The starting design was an antibody Fv directed at a YhbY family RNA-binding protein from a Myxococcales bacterium. Every structure described here was modelled, and each gain, loss or lack of change in binding is a computed estimate rather than a measurement.

Target sequence: MAPSTKDLAGFQRRHLRKLAHSRKPIVFVGDAGVSDAVVAALDAALADHELVKVKLPGAEGKKALAAELAKRSSANLCGLVGHMAILFRPDPDESQIDLPTREN

Starting design: VH: EVQLVESGGGLVQPGGSLRLSCAASGFTYSIKGMTWVRQAPGKGLEWVSVIINPRYIEYADSVKGRFTISRHNSKNTLFLQMNSLRAEDTAVYYCARLDPDTGDIVWGQGTTVTVSS VL: DIQMTQSPSSLSASVGDRVTITCRASQSIGNYPNWYQQKPGKAPKLLIFATSERQTGAPSRFSGSGSGTDFTLTISSLQPEDFATYYCQQFHVLPPWTFGQGTKLEIK

A model of the two together, with the target as the first chain:
């Protein structure tokens, strides 16, 4: 039983972005960037919801912020849509969100 | 259609115990995290405890060591075991959860705990 | 712990009035604060999240603003159903969820 997904396939990331479309951001990155408090909040949000939107400040450096969020939370970055980073970390024991398997 | 329902409140003497339950229904996923908030008569809202999973459990200082939050095996029912109850624990106890599908905070109707001789 | 201090603790106003309630955090809390309305005997109802985002179903006369430590809930034109107690909250998925002491809004 893997504790987290290493890399997601493109169609899996697309699926997760679609699921996240209706979700509201519940973690917010301020001008101070990716602080320890932000990472702790993101970790708790991912543990509870598995798929989380994080609202990023301004446009500058948002790709780097999103990558840092994913790295420090051990989550997959599923996309960066506007100022929203979409992060996914499945529960290692009881995943709540099924990923598609497209093996044509 | 999502709903939280508290139960288990009642009248108890100081030093006694009660176990509160919070049952969730209508969610598309199993419920992991839940928060307990209480409100003493005529007073404001006071956060009591949260569980997200076994590694993320927190308590307000006023209840540490006396209250224990836990989760049922089905993960759609959460419990608050309240021991060594005091008069100041008298309150309406609510469970609440963020619904990630709507962004709303879903609250139950509350269950009343009265600690009195 | 972060403390949330609301002002005023109570307020009398008339239907049609513009009302402003403020909330101060003891430390900067970014843009996380929520605002709740609570009527007697009922659970709180979320009105505003993330400082200024109006929750679905909340009337448009409610608005929120602020940043850092200072936040404001405004009701642009009071209606009879708006007489209630209002709470600000430092909401974050990371506990503790700290509430202000409440502002009771009463009919004049």
């Amino acid at each position: 039983m893997a504790p987290s997904t290493k890399d997601l396939a493109g169609f899996q990331r697309r699926h997760l972005r679609k699921l996240a479309h209706s979700r509201k951001p519940i973690v917010f990155v301020g001008d101070a960037g990716v602080s320890d408090a932000v990472v702790a909040a993101l970790d708790a949000a991912l543990a509870d919801h598995e798929l989380v939107k994080v609202k990023l400040p301004g446009a500058e450096g948002k790709k780097a912020l999103a990558a840092e969020l994913a790295k420090r939370s051990s989550a997959n970055l599923c996309g960066l849509v506007g100022h929203m980073a979409i992060l996914f970390r499945p529960d290692p024991d009881e995943s709540q969100i099924d990923l598609p398997t497209r093996e044509n | 259609e999502v709903q939280l329902v508290e139960s288990g409140g009642g009248l108890v003497q100081p030093g006694g115990s009660l176990r509160l339950s919070c049952a969730a229904s209508g969610f598309t996923y199993s419920i992991k995290g839940m928060t307990w908030v209480r409100q003493a008569p005529g007073k404001g809202l006071e956060w009591v405890s949260v569980i997200i999973n076994p590694r993320y459990i927190e308590y307000a200082d006023s209840v540490k060591g006396r209250f224990t939050i836990s989760r049922h095996n089905s993960k759609n029912t959460l419990f608050l075991q309240m021991n060594s109850l005091r008069a100041e624990d008298t309150a309406v106890y609510y469970c609440a959860r963020l619904d990630p599908d709507t962004g709303d905070i879903v609250w139950g109707q509350g269950t009343t705990v009265t600690v009195s001789s | 712990d972060i403390q949330m201090t609301q002002s005023p603790s109570s307020l009398s106003a008339s239907v049609g009035d513009r009302v402003t309630i403020t909330c101060r955090a003891s430390q900067s809390i970014g843009n996380y604060p929520n605002w709740y309305q609570q009527k007697p005997g009922k659970a709180p109802k979320l009105l505003i999240f993330a400082t200024s985002e109006r929750q679905t179903g909340a009337p448009s006369r409610f608005s929120g603003s602020g940043s850092g430590t200072d936040f404001t809930l405004t009701i642009s034109s009071l209606q009879p159903e708006d007489f209630a107690t209002y709470y600000c909250q430092q909401f974050h998925v990371l506990p503790p969820w700290t509430f202000g002491q409440g502002t009771k809004l009463e009919i004049k």

Residues are numbered sequentially along each chain, without an antibody numbering scheme. The Fv sat across a target helix running through A40 to H49 and the loops beside it. Heavy I52 and light L94 lay against alanines of that helix. Target D48 formed a salt bridge with heavy R97 and a hydrogen bond with the backbone of heavy G33.

To one side, heavy Y29, S30 and K32 met the target loop from D91 to I97. To the other, heavy L98 and P100 reached target R23, I26 and H49, while light Y32 and A50 covered target F28. Each trial was compared with the parent, meaning the best design at that point.

## Trial 1: heavy R97N/T102E

Heavy R97N/T102E was predicted to impair binding severely. In the parent, both positions lay in CDR-H3, where R97 paired with target D48 and T102 only grazed target K24. The variant could not be placed reliably on the target, so its contacts are unknown. Asparagine is shorter than arginine and uncharged, making loss of the salt bridge a plausible cause, although the added glutamate may also have contributed.

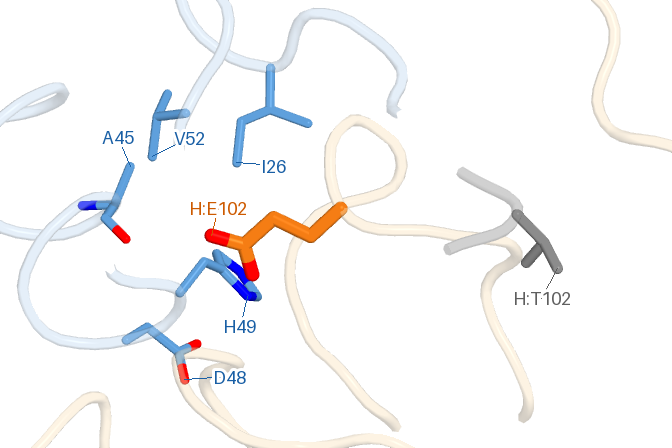
Heavy T102E is laid onto the parent's pose near target I26, D48 and H49, with the old side chain gray, the new one orange and target residues blue. These views use one predicted model apiece and draw its polar contacts as dashes; the description keeps to bonds found in a majority of the models.

## Trial 2: light Y32S/V93L

With light Y32S/V93L, predicted binding fell sharply. Light Y32 in CDR-L1 had rested against target V27 and F28 and hydrogen bonded to the F28 backbone, whereas light V93 in CDR-L3 had no consistent contact. No dependable pose emerged. Serine keeps a hydroxyl but has neither the reach nor the ring of tyrosine, so it probably left F28 less covered. The effect of the leucine could not be separated.

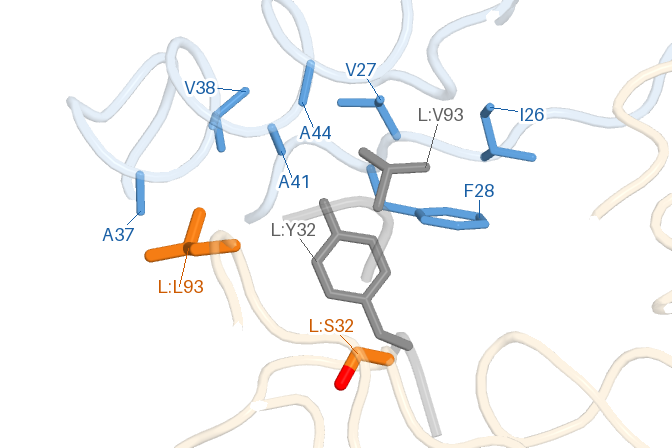
Light Y32S and V93L are overlaid on the parent's pose, with target I26, V27, F28 and A41 among the residues drawn.

## Trial 3: heavy I52R

The single mutation heavy I52R was predicted to weaken binding greatly. This CDR-H2 isoleucine had fitted against target A44, A47 and D48, and the model found no convincing placement without it. Arginine might seem a natural partner for D48, but the alanines offer a flat, nonpolar surface. A long, charged side chain probably suited that surface poorly.

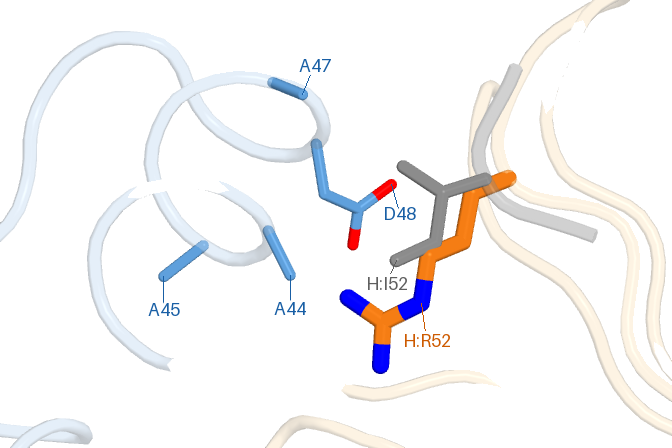
Heavy I52R is shown beside target A44, A45, A47 and D48.

## Trial 4: heavy Y56N/L98P

Heavy Y56N/L98P brought a large predicted loss of binding. Heavy Y56 in CDR-H2 had only brushed target A44, while heavy L98 in CDR-H3 had made a hydrophobic contact with target I26. The variant's position on the target was uncertain. Proline shortens the side chain and constrains the backbone, here directly beside heavy R97, so it may have distorted the loop. Removal of the Y56 ring could also have mattered.

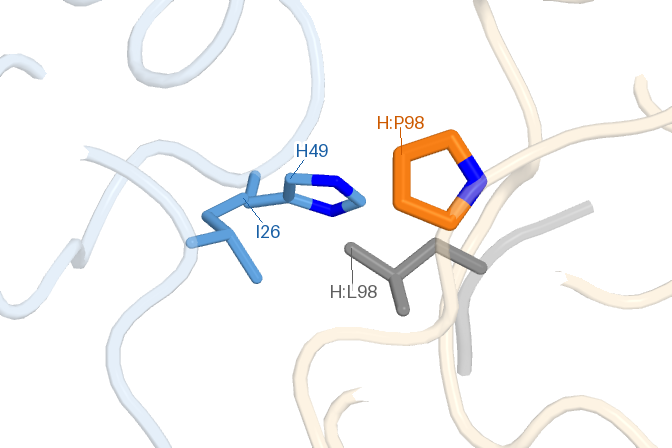
Heavy L98P appears with target I26 and H49.

## Trial 5: heavy K32N/R97T

Binding was predicted to be far poorer with heavy K32N/R97T. Heavy K32 in CDR-H1 had lain along target D48, D91 and Q96, forming a salt bridge with D91 and a hydrogen bond to the E94 backbone. Heavy R97 had supplied the salt bridge to D48. The variant gave no trustworthy complex. Both mutations removed positive charge facing an acidic surface, a likely explanation that leaves their individual shares unknown.

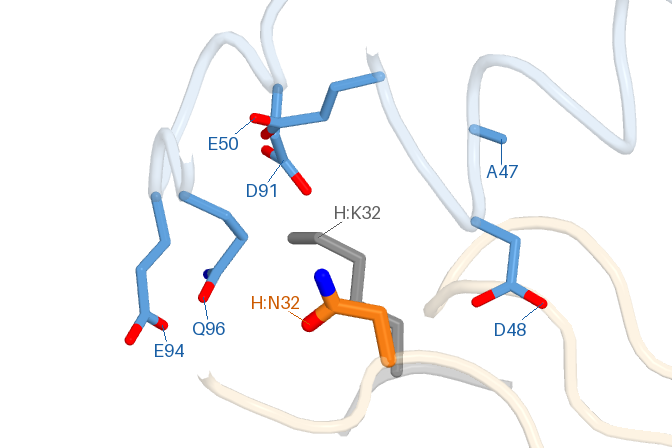
Heavy K32N is placed on the parent's pose among target D48, E50, D91, E94 and Q96.

## Trial 6: heavy G33D/I52L

For heavy G33D/I52L, the prediction was a steep decline in binding. The backbone of heavy G33 had hydrogen bonded to target D48, close to where heavy I52 met the helix. No reliable new contacts could be assigned. Aspartate would add bulk and negative charge near D48, and leucine would reshape the nonpolar contact. Either could have disturbed the fit.

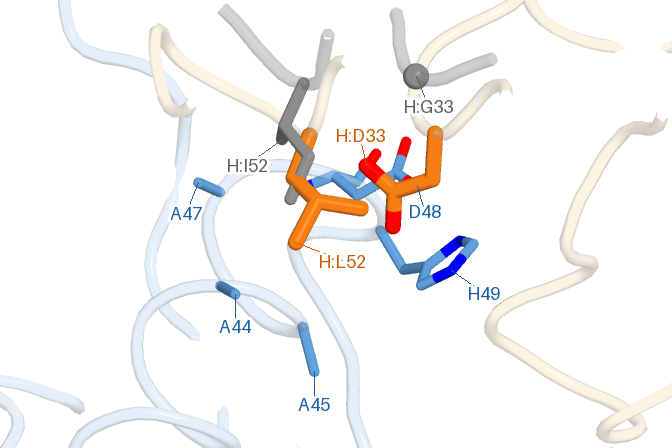
Heavy G33D and I52L are superimposed on the parent's pose next to target A44, A47, D48 and H49.

## Trial 7: heavy S30H/G33K

Heavy S30H/G33K was predicted to impair binding heavily. Both CDR-H1 residues had bonded through their backbones, S30 to target Q96 and G33 to target D48. The variant did not settle into a credible pose. Lysine's charge complements D48, so the result may reflect limited room or a need for glycine's flexibility. The histidine remained another possible cause.

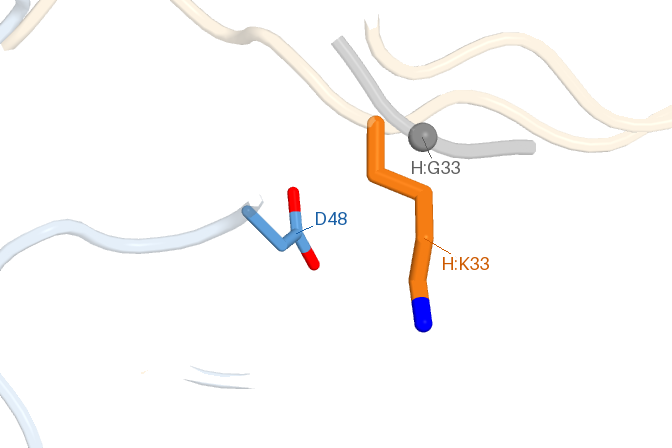
Heavy G33K is drawn with target D48.

## Trial 8: heavy G33H, light Y32V

Combining heavy G33H with light Y32V greatly reduced predicted binding. The mutations fell at the parent's backbone bond to target D48 and its aromatic contact with target V27 and F28, and the resulting pose was unresolved. Valine is hydrophobic but cannot span the distance that tyrosine does. Histidine, like the other replacements at heavy position 33, may have crowded the interface, though none was tested alone.

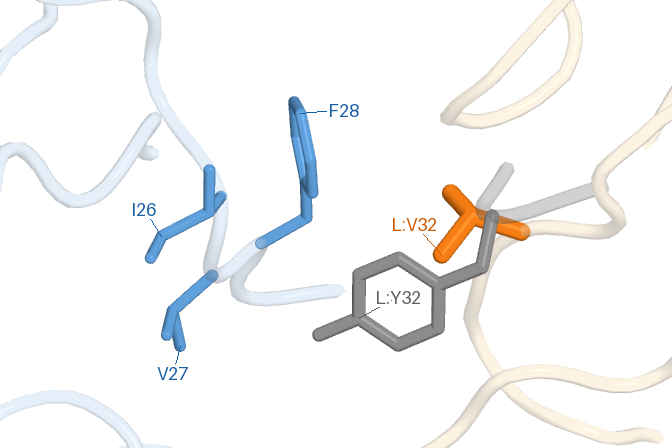
Light Y32V is shown against target I26, V27 and F28.

## Trial 9: heavy R97L

On its own, heavy R97L was predicted to impair binding drastically. Leucine cannot form the salt bridge that arginine made with target D48, and no reliable pose remained. This isolated a position previously changed only in pairs. With asparagine, threonine and leucine all appearing in much poorer variants, the simplest inference was that D48 needed a positive partner here.

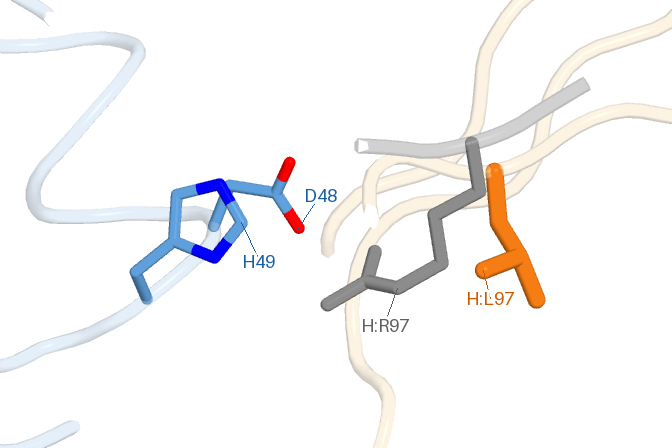
Heavy R97L is pictured near target D48 and H49.

## Trial 10: light V93Y/P95G

Light V93Y/P95G was predicted to improve binding greatly, and the variant became the parent. Neither CDR-L3 residue had made a lasting target contact before. The new Y93 lay against target I26, A44, A45, D48 and H49 and hydrogen bonded to D48 and H49. Tyrosine suits such a mixed site, with a ring for the nonpolar surfaces and a hydroxyl for the polar groups.

Light G95 stayed clear of the target but may have helped the loop adjust, so the gain belonged to the pair. Light L94 also picked up target A44, while light Y32 lost its hydrogen bond to the F28 backbone.

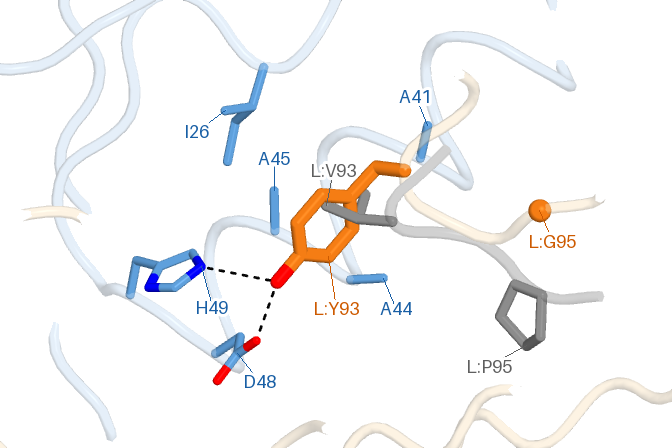
Light V93Y and P95G are shown with target I26, A41, A44, A45, D48 and H49.

## Trial 11: heavy K32L/G103V

Predicted binding declined with heavy K32L/G103V. In this parent, heavy K32 formed a salt bridge with target D91 and touched E94, whereas leucine contacted only D48. Heavy V103 in CDR-H3 made fuller contact with target K24 than glycine had. That added packing apparently did not offset the lost charge pair, although the valine may have carried a cost of its own.

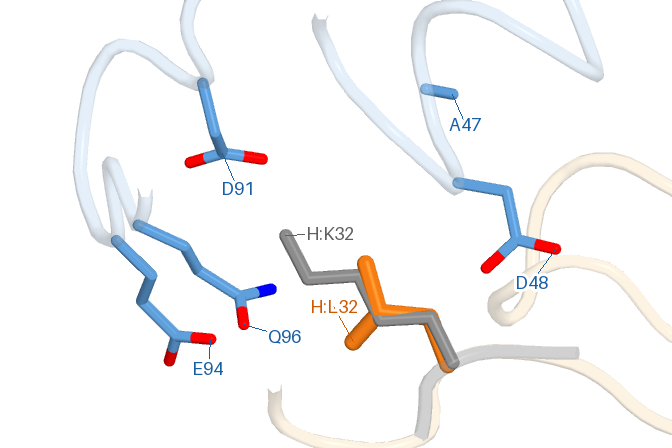
Heavy K32L is drawn among target A47, D48, D91, E94 and Q96.

## Trial 12: heavy I52L

Heavy I52L was predicted to impair binding. Isoleucine had touched both target A44 and D48, but leucine kept only A44. The two residues are equal in size and differ in where they branch, which suggests that shape mattered as well as hydrophobicity. The loss was smaller than with heavy G33D/I52L, but the parent had changed, so the difference could not be assigned firmly to G33D.

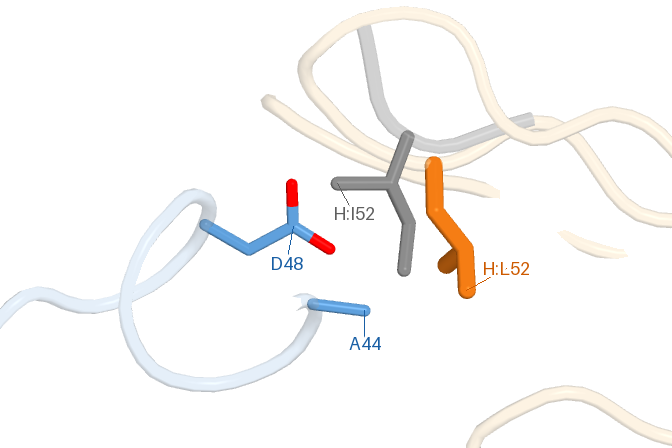
Heavy I52L is shown facing target A44 and D48.

## Trial 13: light Y93S

Light Y93S lowered predicted binding. Serine retained contact with target A44 but lost I26, A45, D48 and H49, along with the hydrogen bonds. Elsewhere, heavy K32 gained a bond to the target A47 backbone and heavy R55 a salt bridge with target D93, without making up the loss. Because light G95 stayed in place, this trial showed that the tyrosine itself contributed, probably through both its ring and its reach.

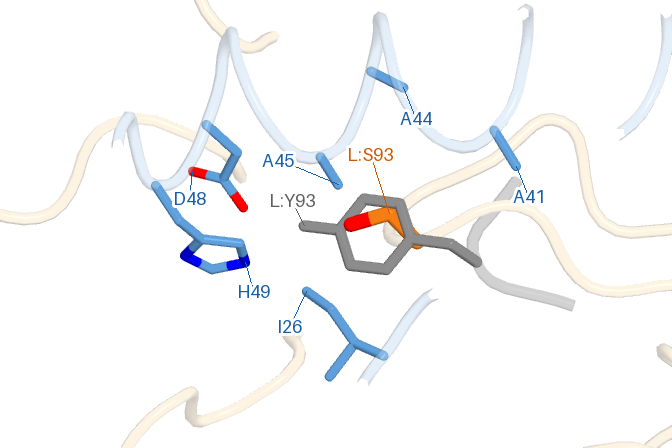
Light Y93S appears beside target I26, A44, A45, D48 and H49.

## Trial 14: heavy L98Y

Heavy L98Y was predicted to improve binding and was carried forward. Leucine had contacted only target I26. Tyrosine preserved that contact, extended it to H49 and hydrogen bonded to the backbone of target K24. As at light position 93, a ring with a polar tip seemed to suit the mixed surface around I26 and H49.

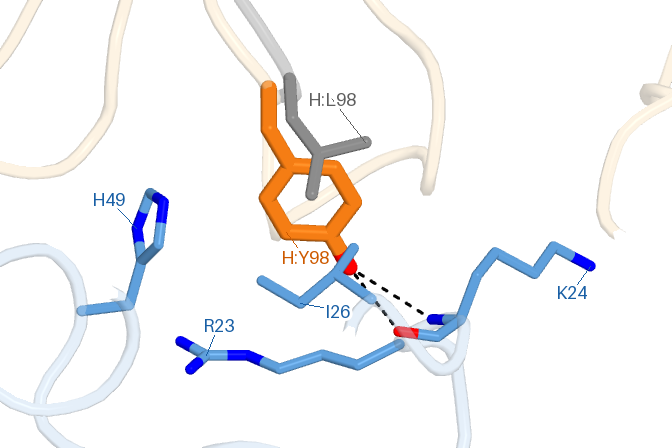
Heavy L98Y is shown with target R23, K24, I26 and H49.

## Trial 15: heavy K32R, light F91W

Heavy K32R together with light F91W left predicted binding about the same, and the parent was kept. Heavy K32 had formed salt bridges with target E50 and D91. Arginine kept the E50 bridge and the bond to the E94 backbone, and added a bond to the A47 backbone, but touched D91 without bridging to it.

In CDR-L3, tryptophan only skimmed target I26, where phenylalanine had made solid contact. Heavy R71 also lost a salt bridge with target E94. The mutations may each have been neutral, or their effects may have cancelled.

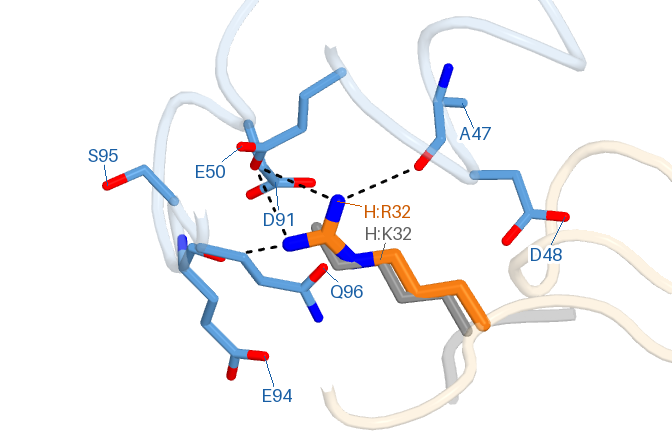
Heavy K32R is drawn with target A47, D48, E50, D91, E94 and Q96.

## Trial 16: light E53D/H92S

With light E53D/H92S, binding was predicted to improve, and both mutations were retained. Light E53 in CDR-L2 had been in marginal contact with target K55, whereas the shorter aspartate formed a salt bridge with target K24. Light S92 gave up the histidine's contact with target A41 and its hydrogen bond to the A37 backbone.

Heavy Y98 gained contact with target K24, and light L94 with A40. Heavy Y29 lost target I97, and the backbone bonds of heavy S30 and G33 disappeared. The new salt bridge is a plausible source of the gain, but neither mutation was tested alone.

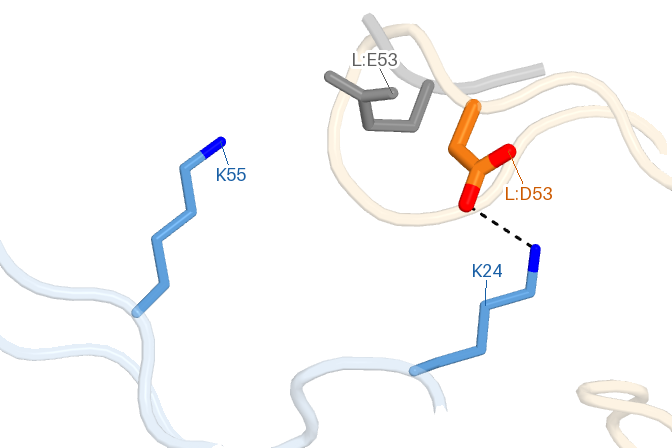
Light E53D is shown with target K24 and K55.

## The final design

The best design came from trial 16 and carried heavy L98Y and light E53D/H92S/V93Y/P95G. It was predicted to bind far better than the starting design, and its interface was modelled with confidence.

Final design: VH: EVQLVESGGGLVQPGGSLRLSCAASGFTYSIKGMTWVRQAPGKGLEWVSVIINPRYIEYADSVKGRFTISRHNSKNTLFLQMNSLRAEDTAVYYCARYDPDTGDIVWGQGTTVTVSS VL: DIQMTQSPSSLSASVGDRVTITCRASQSIGNYPNWYQQKPGKAPKLLIFATSDRQTGAPSRFSGSGSGTDFTLTISSLQPEDFATYYCQQFSYLGPWTFGQGTKLEIK

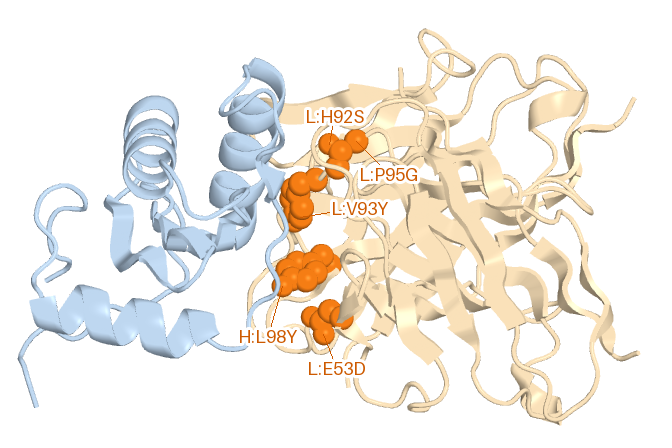
The whole final complex shows the target in pale blue and the binder in pale orange, with side chains that differ from the start as orange spheres.

## What the target wants

The predictions favored a binder built around target I26, D48 and H49. The best supported choices, each tested by a single mutation, were arginine at heavy 97 to pair with D48, isoleucine at heavy 52 to fit A44 and D48, and tyrosines at light 93 and heavy 98 to combine packing with hydrogen bonding.

Paired mutations gave less certain support for a positive side chain at heavy 32 facing the target's acidic loops, tyrosine at light 32 over target F28, glycine at heavy 33, and aspartate at light 53 opposite target K24.

The predictions argued against neutral replacements for heavy R97, arginine or leucine at heavy 52, and serine at light 93. More tentatively, they disfavored larger residues at heavy 33, proline at heavy 98, uncharged residues at heavy 32 and small ones at light 32.